Editing a minibinder against a ribosomal-protein acetyltransferase

The target is ribosomal-protein-alanine N-acetyltransferase/ribosomal-protein-serine acetyltransferase from Hyphomicrobiales.

Target sequence: MLRTTFTDLMLLELRPSHARELYELLQNNRDHLTAHGDYQEEVSASLAEVEAELADESRNGLRFGIFLARDLIGCMDLVPVDPPRYGLGYWLDQHKIGKGYATAALRALVGHAKNALKASDLYAGVTHGNKRSVALLSRAGFSPVADFEKYTRYHLPLISDALPRKS

Starting minibinder: SEEFRRAYEEHKGRLERRKRELIAEHEREKDNYSKEESLRIVRDAFLDEWDQLAYDIRKKGSRKLLYAVLGVYQRLLKELLDYVAQ

Predicted structure:
């Protein structure tokens, strides 16, 4: 359990018992989540496929639901690309946007990455035109570090002991 | 599925080619950098390749394929870093 600055908002590791709630939330957010071409597999998954995904133990400690009181309102996960460097992905219920929930959840996830995973760096890719994600990452201290044809990579350093590059 | 296998082999081949390129570039320039700098250069360059490949896989919405190819990336990265560190 990862606590946030909101007393009723927390991150819990997603378990197979959350599959139905997650499935329904994905269906209610289909157009929102796919607006920039992301999440196509997730929104197209059957309940059985969602259940199977949540049973995958290789994702233990890396896959979280965002809970407002007892209600699942979004997801945040870490991708072990090159530990201690991690990628991250997230989404929030369209009806919960604009309340500071995504920012609070992201900061809790960053704390978990730093303290539990000993992560040195977090990366996120943002498809061009997704201004909401850019604003969220900027508020959390991420900076753009590479620009690709269809997306921009954002980066948050978690350790300040970087060695100098050859000059 | 045959579609899954074909995509997996395509992405694996892309990562293998990039690893070979980075080894060759390292061999040409290794006297210009410390070992630690060389490790950072190849790690960052290979991360760039993974990141673009992962974006391409994500557009198709295949998380099963993404995690299968992530395993390939992690193995090849270890091999690359071990080579540069010797």
């Amino acid at each position: 359990m990862l606590r946030t600055t909101f007393t009723d908002l927390m991150l819990l590791e997603l378990r197979p018992s959350h599959a139905r709630e997650l499935y329904e939330l994905l269906q209610n957010n289909r157009d929102h989540l796919t607006a920039h071409g992301d999440y196509q597999e997730e929104v197209s998954a059957s309940l059985a496929e969602v259940e199977a995904e949540l049973a995958d133990e290789s994702r233990n400690g890396l896959r979280f639901g965002i809970f407002l009181a007892r209600d699942l309102i979004g997801c945040m996960d870490l991708v072990p690309v090159d530990p201690p460097r991690y990628g991250l992905g997230y989404w929030l219920d369209q009806h919960k946007i604009g309340k500071g929930y995504a920012t609070a959840a992201l900061r809790a996830l960053v704390g978990h990455a730093k303290n539990a995973l000993k992560a040195s760096d977090l990366y996120a890719g943002v498809t061009h035109g997704n201004k909401r994600s850019v604003a969220l990452l900027s508020r959390a201290g991420f900076s753009p570090v590479a620009d690709f044809e269809k997306y921009t990579r954002y980066h948050l350093p978690l350790i300040s002991d970087a060695l100098p590059r050859k000059s | 599925s045959e579609e899954f296998r074909r995509a997996y082999e395509e992405h694996k081949g892309r990562l293998e080619r990039r690893k070979r390129e980075l080894i060759a570039e390292h061999e040409r320039e290794k006297d210009n950098y410390s070992k630690e700098e060389s490790l950072r250069i190849v790690r960052d360059a290979f991360l760039d390749e993974w990141d673009q490949l992962a974006y391409d896989i994500r557009k198709k919405g295949s998380r099963k394929l993404l995690y299968a190819v992530l395993g390939v990336y992690q193995r090849l990265l270890k091999e690359l870093l071990d080579y540069v560190a010797q």

All structures here, and all verdicts on whether an edit helps binding, are computed rather than measured.

1. The starting design is the first incumbent, the best design so far. Its loop residue Y33 makes no lasting contact with the target. What does Y33→H do? Result: Predicted binding is essentially unchanged, and the incumbent stays. H33 finds no steady partner either, so the edit probably has little to gain or lose.

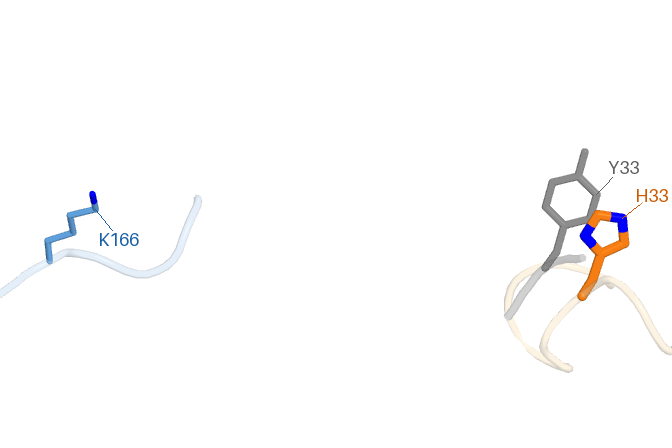
Y33→H near target K166, with the old side chain gray, the new one orange and target residues blue. In every panel, a dashed line is a polar contact in that particular model; the text counts only contacts that most of the models share.

2. In the binder's third helix, L70 rests against target P80 and Y73 against target V81. How does L70→R + Y73→L fare? Result: The variant scores below the incumbent and is dropped. It cannot be placed reliably on the target, so its contacts are unknown. A charge beside proline and a smaller side chain over valine could each disturb this nonpolar patch, but their effects cannot be separated.

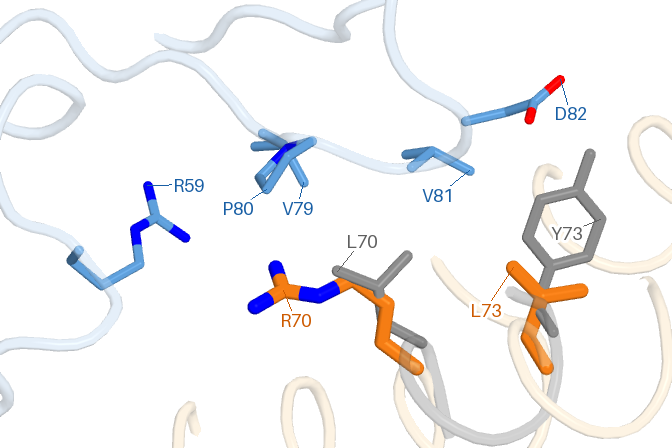
L70→R + Y73→L with target R59, V79, P80, V81 and D82.

3. Binder Y73 lays its ring against target V81. What happens when Y73→F removes just the hydroxyl? Result: Predicted binding is greatly improved, and the variant becomes the incumbent. F73 still packs against V81, while a few contacts elsewhere lapse, including the salt bridge from binder D44 to target R85. The contacts do not explain so large a gain. One possibility is that a hydroxyl is costly to bury beside valine without a hydrogen-bond partner.

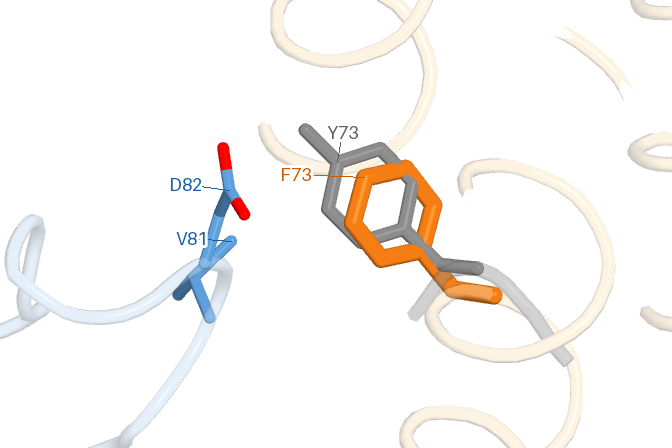
Y73→F with target V81 and D82.

4. In the incumbent, L47 on the second helix only grazes target V81, D82 and R85. What is the effect of L47→F? Result: The variant is a better predicted binder and takes over, carrying F47 and F73. The new ring packs against target V81, R85 and Y123, and the bridge from binder D44 to target R85 returns. Phenylalanine probably fills space that leucine leaves open, offering a broad face to the valine, the tyrosine and the arginine side chain.

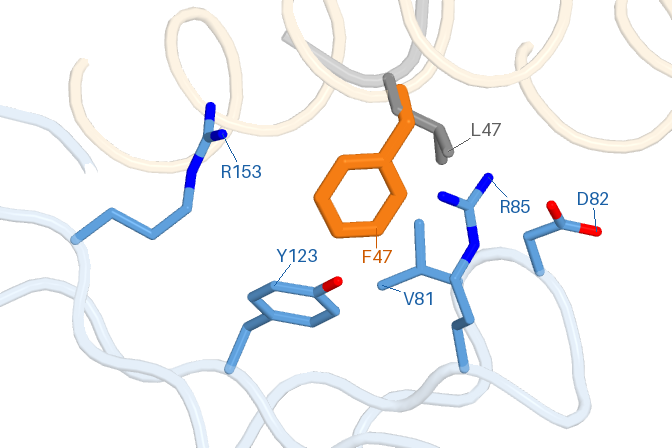
L47→F with target V81, D82, R85, Y123 and R153.

5. Binder R58, late in the second helix, lightly brushes target D38, Y39 and G125. Does R58→K make a difference? Result: Predicted binding stays about the same, so R58 is retained. Lysine is just as loosely engaged, skimming target G37, D38 and Y39. With no firm contact at stake in this incumbent, one long, positive side chain apparently serves as well as the other.

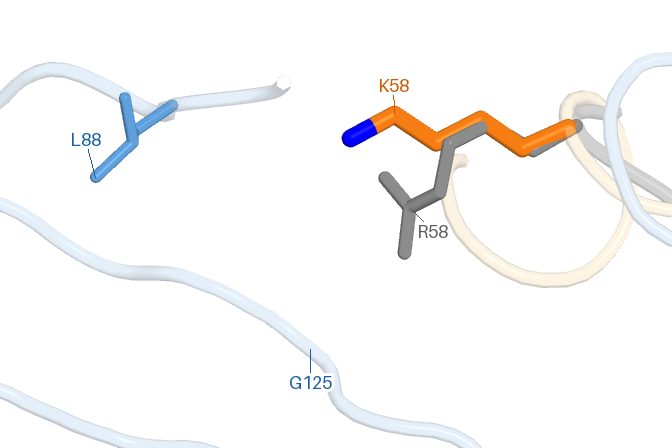
R58→K with target L88 and G125.

6. On the same helix, binder Y55 lies against target K150 and Y151, while binder K59 makes only glancing contact with target G37 and Q40. What follows from Y55→F + K59→R? Result: The pair is predicted to boost binding, and both edits join the incumbent. F55 keeps the tyrosine's partners and adds target T127. Binder R59 hydrogen-bonds to the backbone of target H36, packs against G37 and forms a salt bridge with D38, although it also nears the positive K150. Binder R58 now bridges to D38 too and packs against Y39. Arginine's broad, charged tip plausibly suits this acidic loop with its available backbone oxygens, but neither edit is tested alone, so neither can claim the gain.

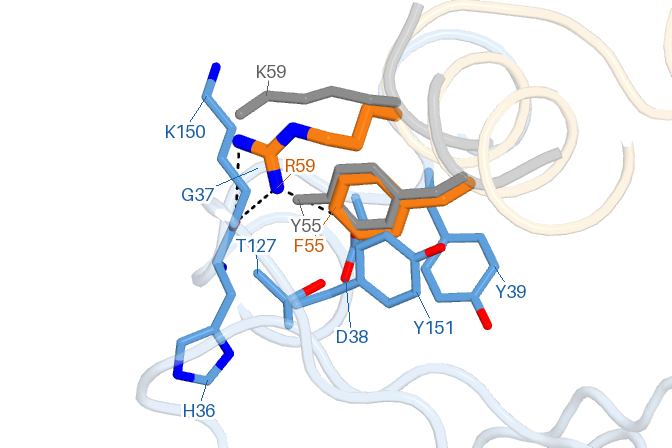
Y55→F + K59→R with target H36, G37, D38, Y39, T127, K150 and Y151.

7. Binder R43, on the second helix, packs against target D82 and forms a salt bridge with it, but also sits near the like charge of target R85. How does R43→F compare? Result: The variant scores far below the incumbent and is discarded. F43 packs against target D82, R85 and S167, yet the D82 bridge is gone, as is the one from binder D44 to R85. Binder F47 also loses its packing against R85. A rigid, nonpolar ring seems a poor fit among these charged groups.

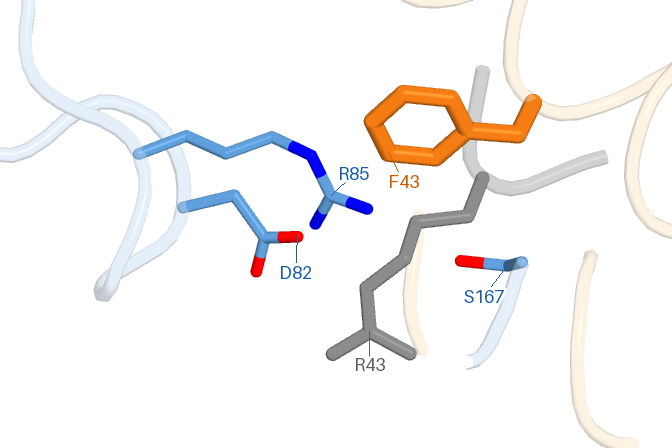
R43→F with target D82, R85 and S167.

8. Binder D51, in the second helix, hydrogen-bonds to target Y151 and forms a salt bridge with R153. Binder S62, in the following loop, has a backbone hydrogen bond with target E41. What does D51→Y + S62→F do? Result: Predicted binding is sharply reduced, and neither edit is kept. Y51 packs against target Y123 and R153 and hydrogen-bonds to the Y123 backbone, but cannot replace the salt bridge. F62 hardly reaches E41. The lost charge pairing or the added bulk in the loop could be responsible, or both.

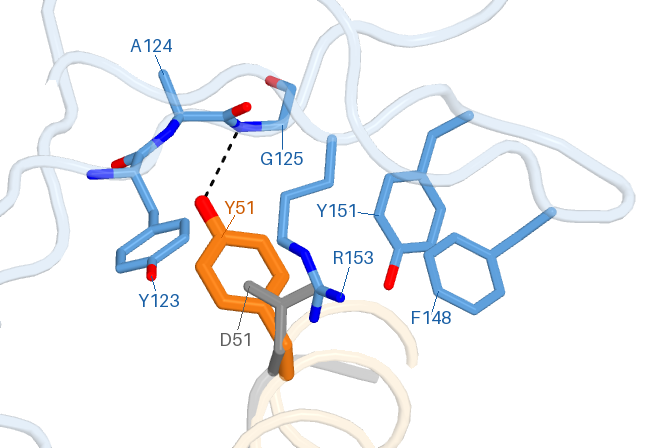
D51→Y with target Y123, A124, G125, F148, Y151 and R153.

9. Binder R43 pairs with target D82, close to target R85. What comes of R43→K? Result: The variant scores about level with the incumbent, which keeps R43. K43 has a backbone hydrogen bond with R85 and no salt bridge to D82. That bridge therefore looks dispensable, and its loss alone is unlikely to explain the phenylalanine result. What arginine and lysine share is a long, flexible side chain with a positive tip.

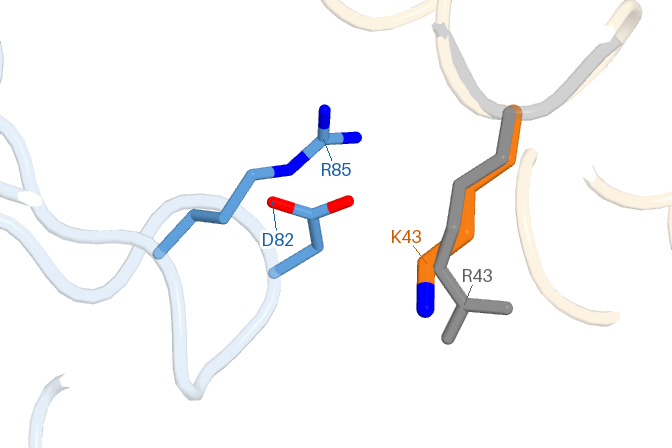
R43→K with target D82 and R85.

10. Along the third helix, binder F73 covers target V81 and binder L77 leans on target D82. How does F73→V + L77→Q perform? Result: The variant is expected to be a much weaker binder and is set aside. Q77 gains a hydrogen bond to D82, but V73 scarcely touches V81. Farther off, binder R58 loses its bridge to target D38. Valine is probably too short to replace the ring, and it also favors helices less, though the edit at 77 may share the blame.

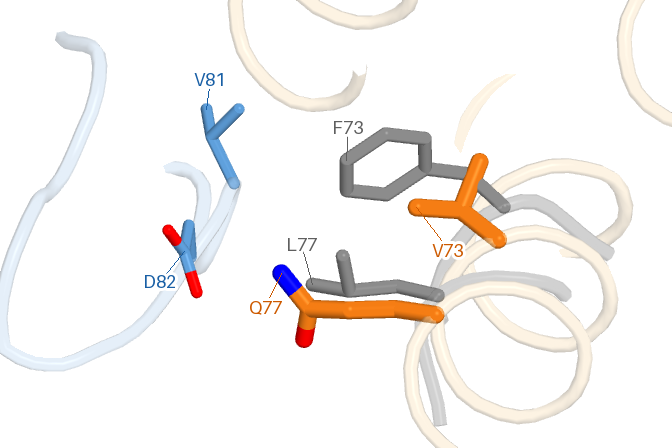
F73→V + L77→Q with target V81 and D82.

11. Binder G61, in the loop between the second and third helices, makes only faint contact with target E41 and E42. What is the effect of G61→K? Result: The edit is predicted to diminish binding greatly, so glycine stays. K61 packs against E41 without forming a salt bridge, and binder R58 loses contact with target D38 and Y39. Glycine can adopt backbone angles that strain other residues, and this turn may need them to position its neighbors.

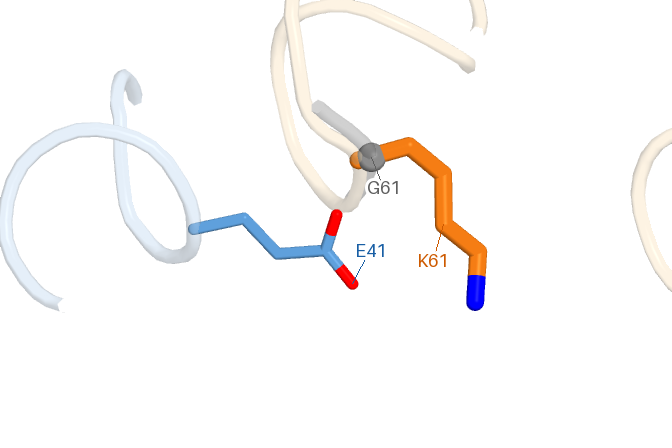
G61→K with target E41.

12. Next in the loop, binder S62 meets target E41 through a backbone hydrogen bond. How does S62→N fare? Result: The variant is a poorer predicted binder and is not adopted. N62 hydrogen-bonds to E41 and packs against it. However, the backbone pairing with target Y39 passes from binder R58 to binder R59, and R58 loses its bridge to target D38. The larger residue seems to shift the loop at a net cost, which would also fit the earlier variant containing F62.

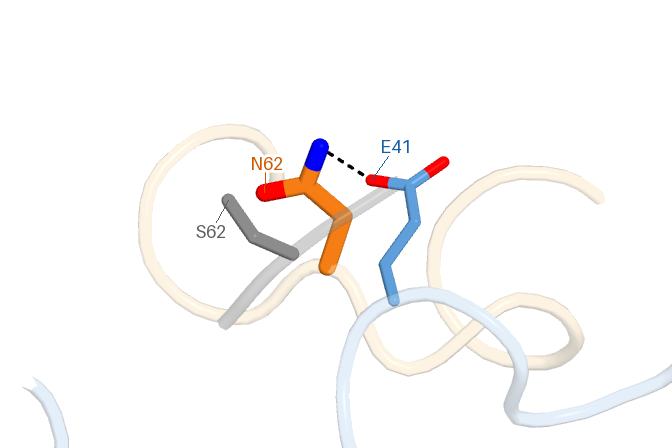
S62→N with target E41.

13. Binder R43 reaches from its helix to target D82, beside target R85. What happens with R43→P? Result: Predicted binding is heavily reduced, and the incumbent stands. P43 loses D82 and only brushes R85, while the distant binder residues F55 and R58 give up some packing. Proline lacks the backbone NH that a helix uses for hydrogen bonding, so it may distort the helix as well as remove the long, charged side chain.

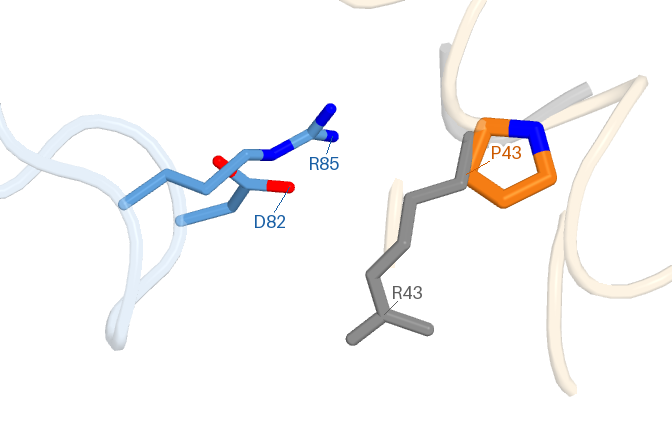
R43→P with target D82 and R85.

14. Binder R63, at the start of the third helix, forms salt bridges with target E42, E53 and D77, while lying near the target's own R63. What does R63→Y do? Result: The variant scores well below the incumbent and is rejected. Y63 hydrogen-bonds to target D77 and packs against target R59, but the salt bridges vanish, along with the one from binder R58 to target D38. A neutral hydroxyl is probably a poor substitute for a positive charge in this acidic cluster.

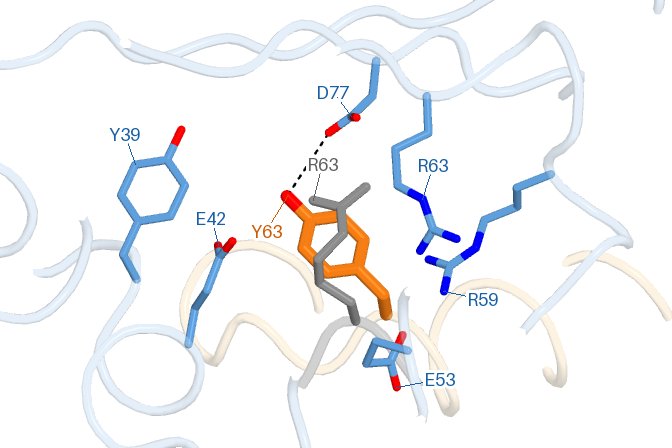
Binder R63→Y with target Y39, E42, E53, R59, R63 and D77.

15. Binder F55 packs against target T127, K150 and Y151, and binder R63 pairs with target E42, E53 and D77. How does F55→R + R63→E compare? Result: A far weaker binder is expected, so both edits are dropped. R55 bridges to target D38 and hydrogen-bonds to T127 and the G125 backbone, while binder R58 trades D38 for target D77. E63 puts a negative charge beside target E42 and D77. That repulsion is a likely cause, consistent with the tyrosine result, although R55's share is unknown.

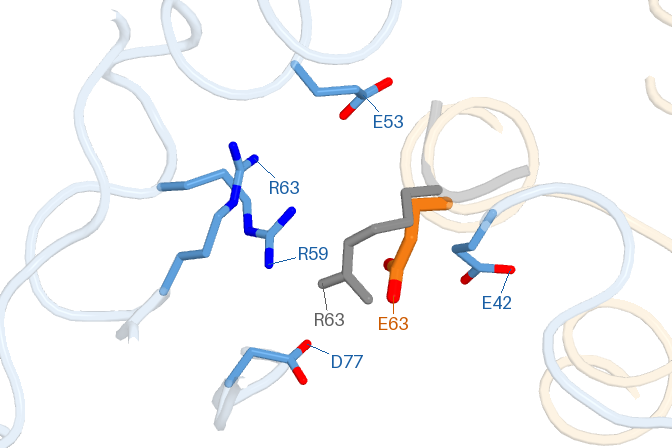
Binder R63→E with target E42, E53, R59, R63 and D77.

The best design is the variant from step 6, carrying L47→F + Y55→F + K59→R + Y73→F. It scores far above the start, and its interface is predicted with confidence.

Final sequence: SEEFRRAYEEHKGRLERRKRELIAEHEREKDNYSKEESLRIVRDAFFDEWDQLAFDIRRKGSRKLLYAVLGVFQRLLKELLDYVAQ

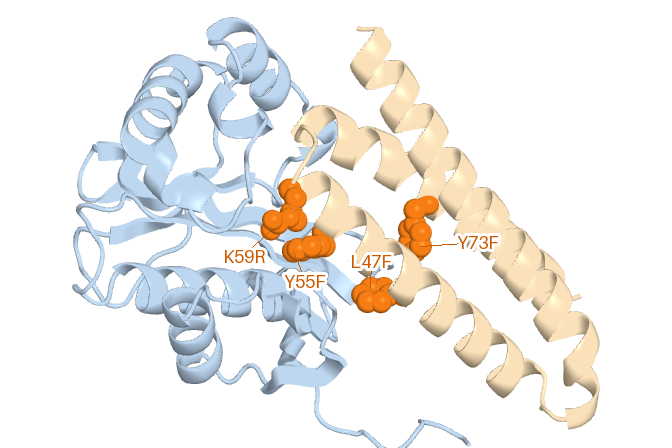
The final complex, with the target pale blue, the binder pale orange and side chains that differ from the start as orange spheres.

The predictions favor a nonpolar center around target V81. Binder F47 and F73 each help on their own, and W50 and L70 complete the packing around target V79 to V81. F55 covers target T127, K150 and Y151, though its benefit is seen only together with binder R59.

Around this center, the predictions favor matched charges. Binder R63 serves target E42, E53 and D77, and binder R58 and R59 serve target D38. Binder D44 pairs with target R85, and binder D48 and D51 with target R153, although these acids are never edited singly. Binder position 43 accepts arginine or lysine, and the loop fares best with the small G61 and S62.

The predictions argue against phenylalanine or proline at binder position 43, larger residues at 61 or 62, and loss of the positive charge at 63. Paired edits also suggest, less firmly, keeping the ring at 73 and the acid at 51. A new local contact is no guarantee of better predicted binding, since many poorer variants gain one while loosening binder R58's hold on target D38.